# A nanobody against a nematode globin-like protein

The target is a globin-like protein from Spirurina, annotated by orthology to a C. elegans protein, and the sequence may cover only one domain. The site is a largely helical surface of hydrophobic side chains bordered by charged ones.

Target sequence: MLACHALADMQDDPSTFKAYSREIIDRHLRMNIHLEPKWWNDFWQIFLEFLETKGPVDDATKKAWLELGKQFSDECLAHLKNLGQPH

Starting nanobody: QVQLQESGGGLVQAGGSLRLSCAASGGTGFIAAMGWFRQAPGKEREFVAASFVRRDSTYYADSVRGRFTISRDNAKNTVYLEMNSLKPEDTAVYYCAALVFGEDDYGPFFWDYFWGQGTQVTVSS

Computed backbone of the complex, before any changes:
Amino acid sequence: MLACHALADMQDDPSTFKAYSREIIDRHLRMNIHLEPKWWNDFWQIFLEFLETKGPVDDATKKAWLELGKQFSDECLAHLKNLGQPH
Amino acid sequence: QVQLQESGGGLVQAGGSLRLSCAASGGTGFIAAMGWFRQAPGKEREFVAASFVRRDSTYYADSVRGRFTISRDNAKNTVYLEMNSLKPEDTAVYYCAALVFGEDDYGPFFWDYFWGQGTQVTVSS
């Protein structure tokens, strides 16, 4: 779970958060995978299901993760626009 | 680490059908999605279809929509691809892929993709 904590901690460091988000997109483009916004919604919902396999997750924590997920998705969309890729 | 095993490939005439299977075993992570990619000779690997765990979300490449159906048995960690109305351009090595959460907690990402060895599908005219 260190990667999950690292992602949440990056919310307090906007430049690192942007770089991480962009690397996710770059990694997928190198694999010829073009992420669609609909896939990102499913991704974050399933991530919450994964977290619940590790223990109870209260509503405030779920909301915080979904808000972070939206910020992540927004950065990924902005990066795709900057690269001239379909979004 | 999770291991993916494909089966069901083969030779079929145009207009025919095949059903691919992919079973996941091993590993300690949470399988969030399973799907299929394919790679024809001299071409880049391309997305075919994907299904997310415990959601009604399935996704298809435009080139296969309406002809291919992805389905999943979560209890067996197995994904299926029913391929109908096959065309010679569907000829490729088909790779099963899994999106897995928590398999490697020390990496820079909380998720990663795992790939099968591939199964050959050949559609003759």

All structures and outcomes here are computed predictions, with no binding measurements behind them. Numbering is sequential along each chain. Each mutant is made from and compared with the baseline, the best design so far, which changes only where stated.

## CDR3 and CDR2 against the helices

What follows from lysine in place of Phe109 in CDR3?

Prediction: The substitution is computed to be neutral. Phenylalanine lies against target Tyr20, Glu23, Ile24 and Arg27, whereas lysine only grazes target Met1 and Ala3. The ring's contacts seem dispensable in this arrangement.

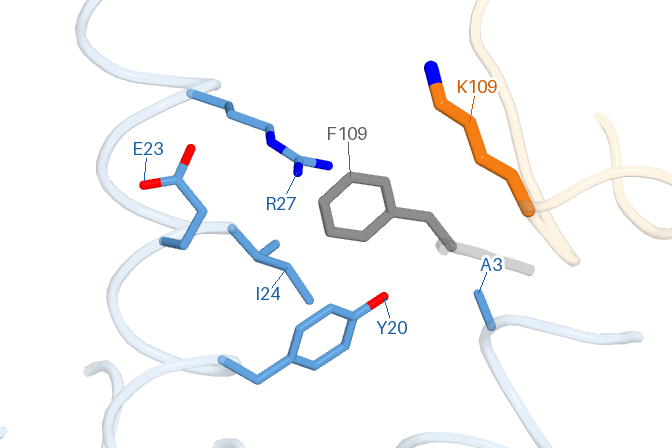
Lysine (orange) in place of Phe109 (gray), with target residues including Tyr20, Ile24 and Arg27 in blue. Only one of the repeated predictions is pictured each time, with dashes for its possible hydrogen bonds; the text counts only contacts that most of the models share.

How does tryptophan in place of Tyr59 in CDR2 fare?

Prediction: It is predicted to be tolerated. The larger ring still meets target Trp39, but gives up tyrosine's contact with target Lys38 and its hydrogen bond to target Asp42.

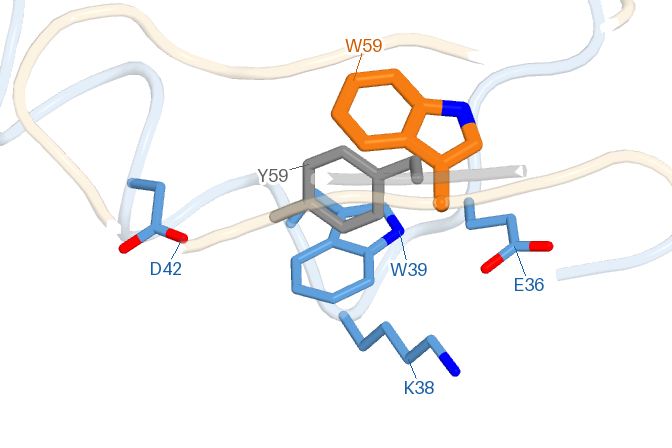
Tryptophan in place of Tyr59, near target Lys38, Trp39 and Asp42.

What about tyrosine in place of Phe101 in CDR3?

Prediction: The mutant is superior by the score and becomes the baseline. The ring keeps target Phe43, Phe47 and Phe50 as partners but leaves Ile46. The backbones of binder Glu103 and Asp105 gain hydrogen bonds to target Lys54, so the benefit may come from the loop resettling.

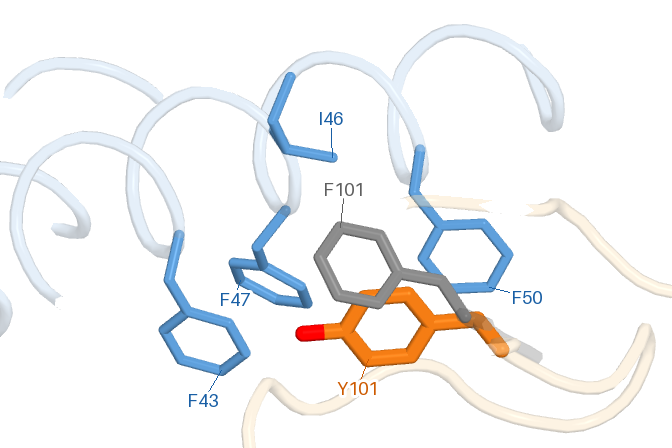
Tyrosine in place of Phe101, among target Phe43, Ile46, Phe47 and Phe50.

What does phenylalanine in place of Tyr106 do?

Prediction: It is computed to be neutral. The ring stays against target Leu2 and Lys54 while losing Ala3, suggesting that the hydroxyl adds little.

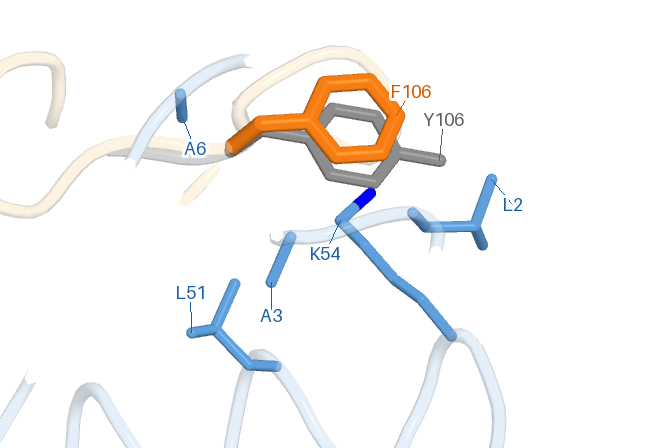
Phenylalanine in place of Tyr106, near target Leu2, Ala3 and Lys54.

How does alanine in place of Trp111 compare?

Prediction: It is predicted to be beneficial and is carried forward. Tryptophan rests on target Ile24 and Phe43, while alanine merely brushes target Arg27. Binder Leu99 regains contact with target Phe43, so removing bulk may let neighboring residues fit better.

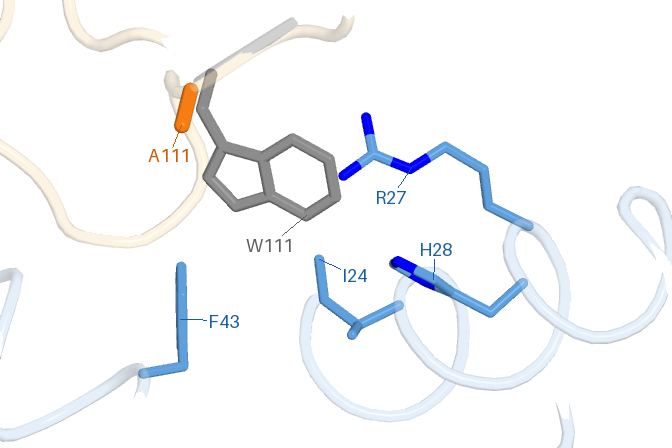
Alanine in place of Trp111, near target Ile24, Arg27 and Phe43.

What happens with tyrosine in place of Phe110?

Prediction: The mutant is level by the score. Although Phe110 touches the target in the starting design, it has no lasting partner in this baseline, and tyrosine finds none either.

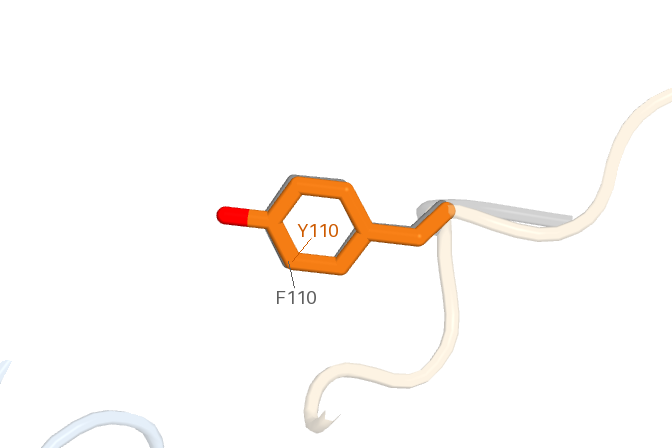
Tyrosine in place of Phe110, with no target residue close enough to draw.

## CDR1, CDR2 and the helix bearing target Asp42

What is the effect of valine in place of Phe30 in CDR1?

Prediction: It is computed to be unfavorable. Phenylalanine spans target Ile46, Phe50 and Thr53, but valine reaches only Phe50 and is probably too short to cover the patch. Binder Asp105 and Tyr106 also lose contact with target Lys54.

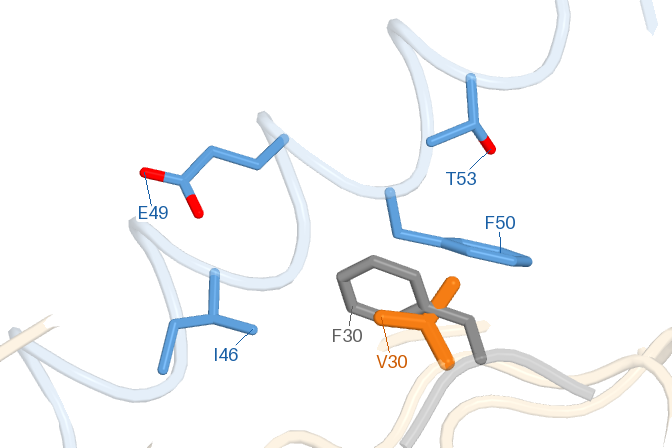
Valine in place of Phe30, near target Ile46, Phe50 and Thr53.

What results from valine in place of Ser57, histidine in place of Tyr59, tyrosine in place of Gly107 and arginine in place of Tyr113?

Prediction: The combination is predicted to be severely damaging. Binder positions 57 and 59 lose their hydrogen bonds to target Asp42, position 113 leaves target His28 and Met31, and Tyr107 finds no stable partner. The pose shifts, and binder Arg55 loses its salt bridge to Asp42. Disruption of this polar network is a plausible cause, though no substitution is isolated.

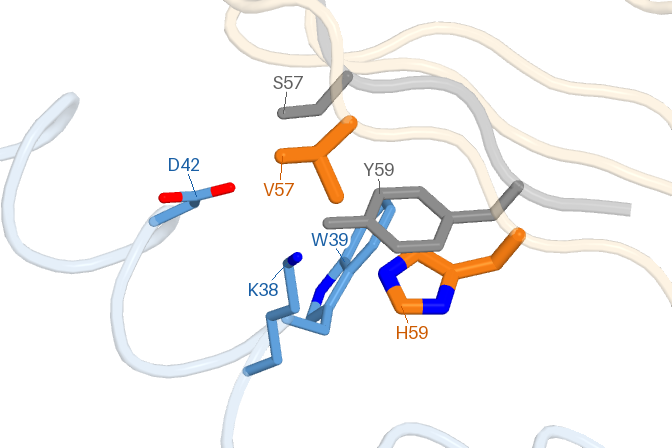
Histidine in place of Tyr59 and valine in place of Ser57, near target Lys38, Trp39 and Asp42.

And glycine in place of both Arg54 and Ser57, with tryptophan in place of Tyr59 and glutamine in place of Gly107?

Prediction: The mutant is inferior by the score. Binder positions 57 and 59 again stop hydrogen bonding to target Asp42. Position 54 loses a faint contact with target Glu49, while Gln107 settles against target Met10. Tryptophan alone is tolerated earlier, so the cost may lie in the other substitutions or their combination.

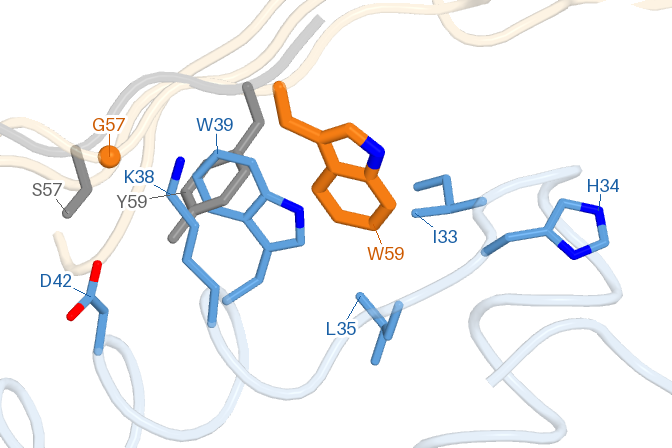
Tryptophan in place of Tyr59 and glycine in place of Ser57, near target Lys38, Trp39 and Asp42.

## CDR3, the aromatic patch and the target's N-terminus

How does lysine in place of Phe109 fare on the present baseline?

Prediction: It is predicted to be strongly deleterious. The ring now nestles among target residues including Met10, Phe17, Tyr20, Trp44 and Phe72. Lysine only skims other residues, and the pose shifts. This more hydrophobic setting probably suits a charge poorly, which would explain the contrast with the earlier neutral result.

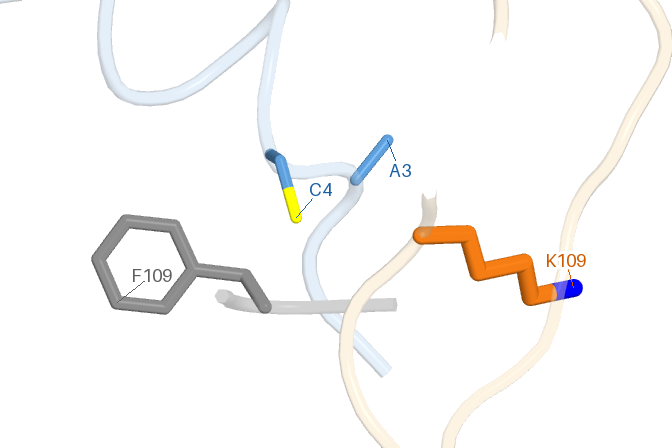
Lysine in place of Phe109, near target Ala3 and Cys4, with the old binder laid onto the new pose.

What comes of aspartate in place of Gly102, glutamate in place of Asp105, asparagine in place of Pro108 and tyrosine in place of Phe110?

Prediction: The set is predicted to be advantageous, and all four enter the baseline. In a shifted pose, binder position 108 trades target Met10, Trp44, Phe47 and Trp65 for His5, and Tyr110 meets target Met1. Asp102 grazes target Phe50, while position 105 leaves target Phe50 and Lys54. Binder Tyr101 gains contact with target Ile46 and a hydrogen bond to the backbone of target Phe43. The new fit may explain the gain, but no single substitution can be credited.

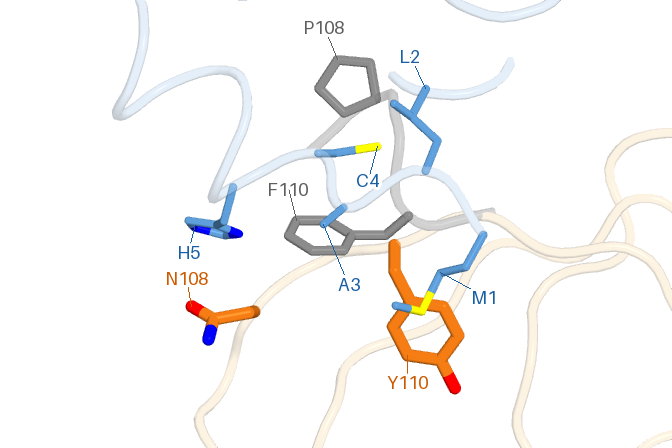
Asparagine in place of Pro108 and tyrosine in place of Phe110, beside target Met1 to His5, with the old binder laid onto the new pose.

What does glycine in place of Tyr101 do?

Prediction: It is computed to be highly unfavorable. Without a side chain, the position loses that hydrogen bond and all packing against target Phe43, Ile46, Phe47 and Phe50, presumably leaving the hydrophobic patch poorly covered.

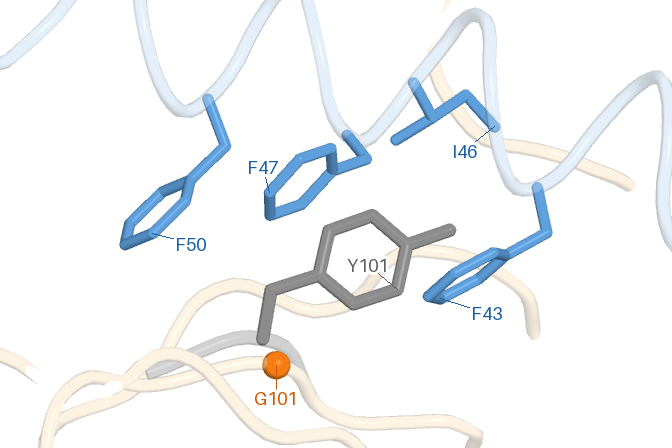
Glycine in place of Tyr101, near target Phe43, Ile46, Phe47 and Phe50.

## Across the binding loops

What about lysine in place of Phe52 in CDR2?

Prediction: It is predicted to be tolerated. Lysine loses target Phe43 but stays against Trp39 and Asp42, hydrogen bonding to the former's backbone and forming a salt bridge with the latter. Binder Arg55 loses packing on target Asp42 and Gln45, so gains and losses may cancel.

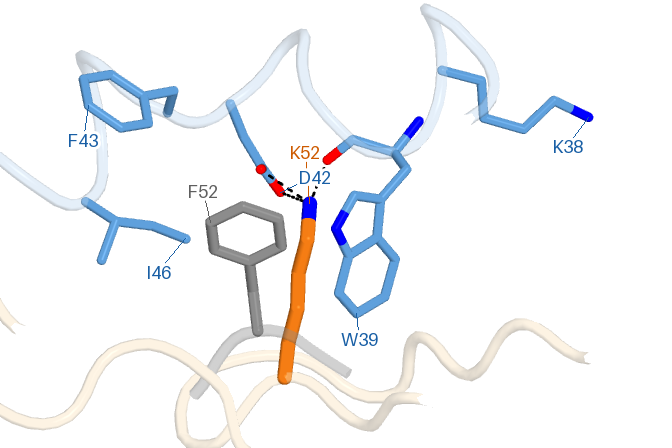
Lysine in place of Phe52, near target Trp39, Asp42 and Phe43.

What follows from phenylalanine in place of Tyr101, aspartate in place of Glu105, proline in place of Phe109 and glutamine in place of Ala111?

Prediction: The mutant is far inferior by the score. Binder position 101 keeps its packing but loses its hydrogen bond, and position 105 remains unengaged. Position 109 loses backbone bonds to target Cys4 and His5 and packing on Phe47, Phe50 and Leu51, while position 111 leaves target Leu2 and Phe43. Proline lacks an amide hydrogen and may break the backbone pairing, although its share of the loss is unknown.

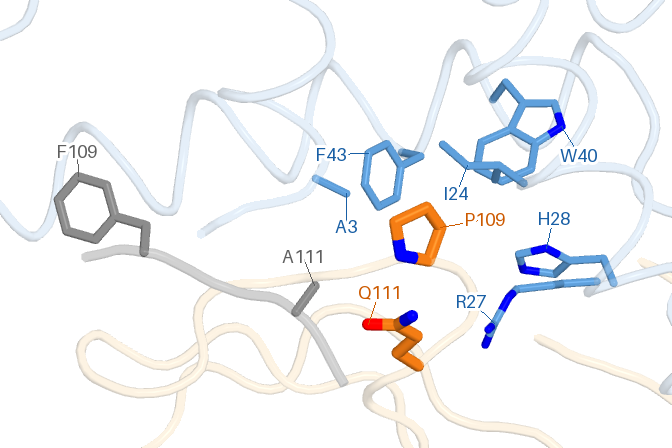
Proline in place of Phe109 and glutamine in place of Ala111, near target Ala3, His28 and Phe43, with the old binder laid onto the new pose.

How does serine in place of Thr28 in CDR1 compare?

Prediction: It is computed to be neutral. Neither side chain holds a contact with the target, so the lost methyl group probably matters little.

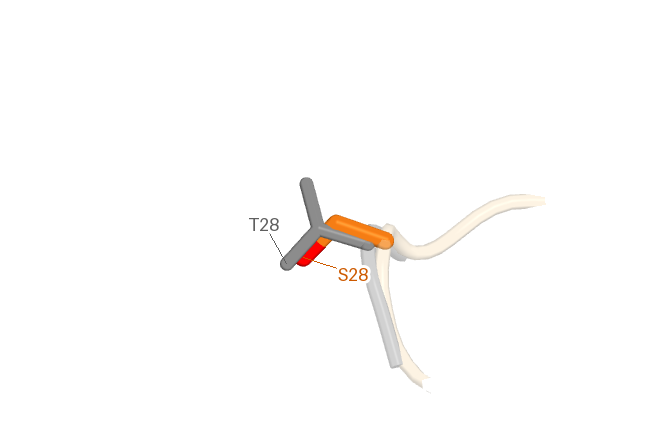
Serine in place of Thr28, with no target residue close enough to draw.

What happens with aspartate in place of Tyr106?

Prediction: The mutant is level by the score. The tyrosine no longer engages the target in this pose, and neither does the smaller, charged aspartate.

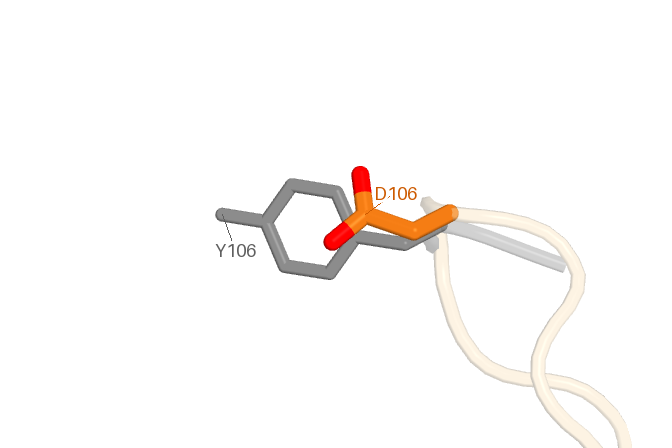
Aspartate in place of Tyr106, with no target residue near enough to show.

What is the effect of serine in place of Ala33 in CDR1?

Prediction: It is predicted to be tolerated. Alanine has no lasting target contact, and the added hydroxyl creates none.

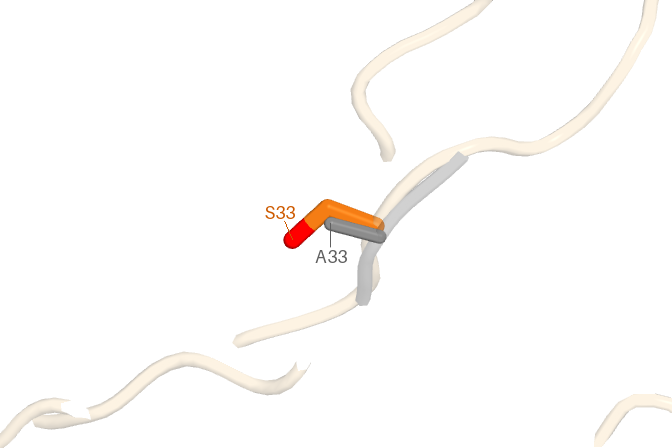
Serine in place of Ala33, with no target residue in drawing range.

## The whole interface

The best design, far superior to the start by the score, carries Tyr101, Asp102, Glu105, Asn108, Tyr110 and Ala111, all in CDR3. Its interface is predicted with confidence.

Final nanobody: QVQLQESGGGLVQAGGSLRLSCAASGGTGFIAAMGWFRQAPGKEREFVAASFVRRDSTYYADSVRGRFTISRDNAKNTVYLEMNSLKPEDTAVYYCAALVYDEDEYGNFYADYFWGQGTQVTVSS

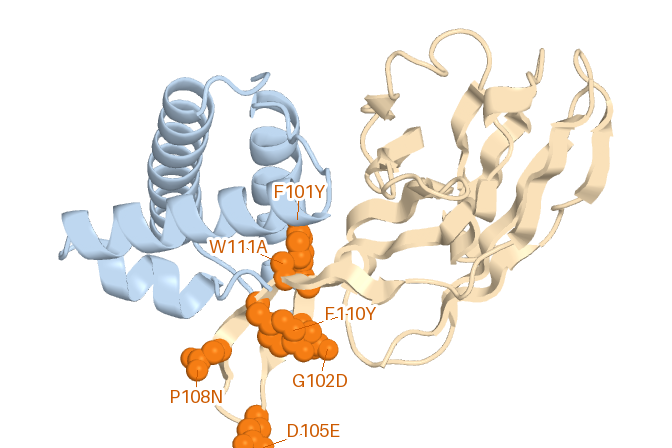
The final complex, with the target pale blue, the binder pale orange and side chains that differ from the start as orange spheres.

The predictions favor aromatic cover for the target's Phe43, Ile46, Phe47 and Phe50. The binder supplies it through Phe30, Phe109 and Tyr101, whose hydroxyl also reaches the target backbone. They favor a small side chain at binder position 111, and a CDR3 backbone able to pair with the target's N-terminus through positions 109 and 111.

Around target Asp42, the favored design keeps binder Arg55 for charge and Ser57 and Tyr59 for hydrogen bonds, while binder Tyr113 meets target His28. Support for these comes only from contacts and combined substitutions. Binder positions 28, 33, 52 and 106 accept the alternatives tried.

The predictions argue against shrinking binder Phe30 or Tyr101, putting lysine at 109 once its surroundings are hydrophobic, and combinations that strip away the Asp42 hydrogen bonds or the backbone pairing.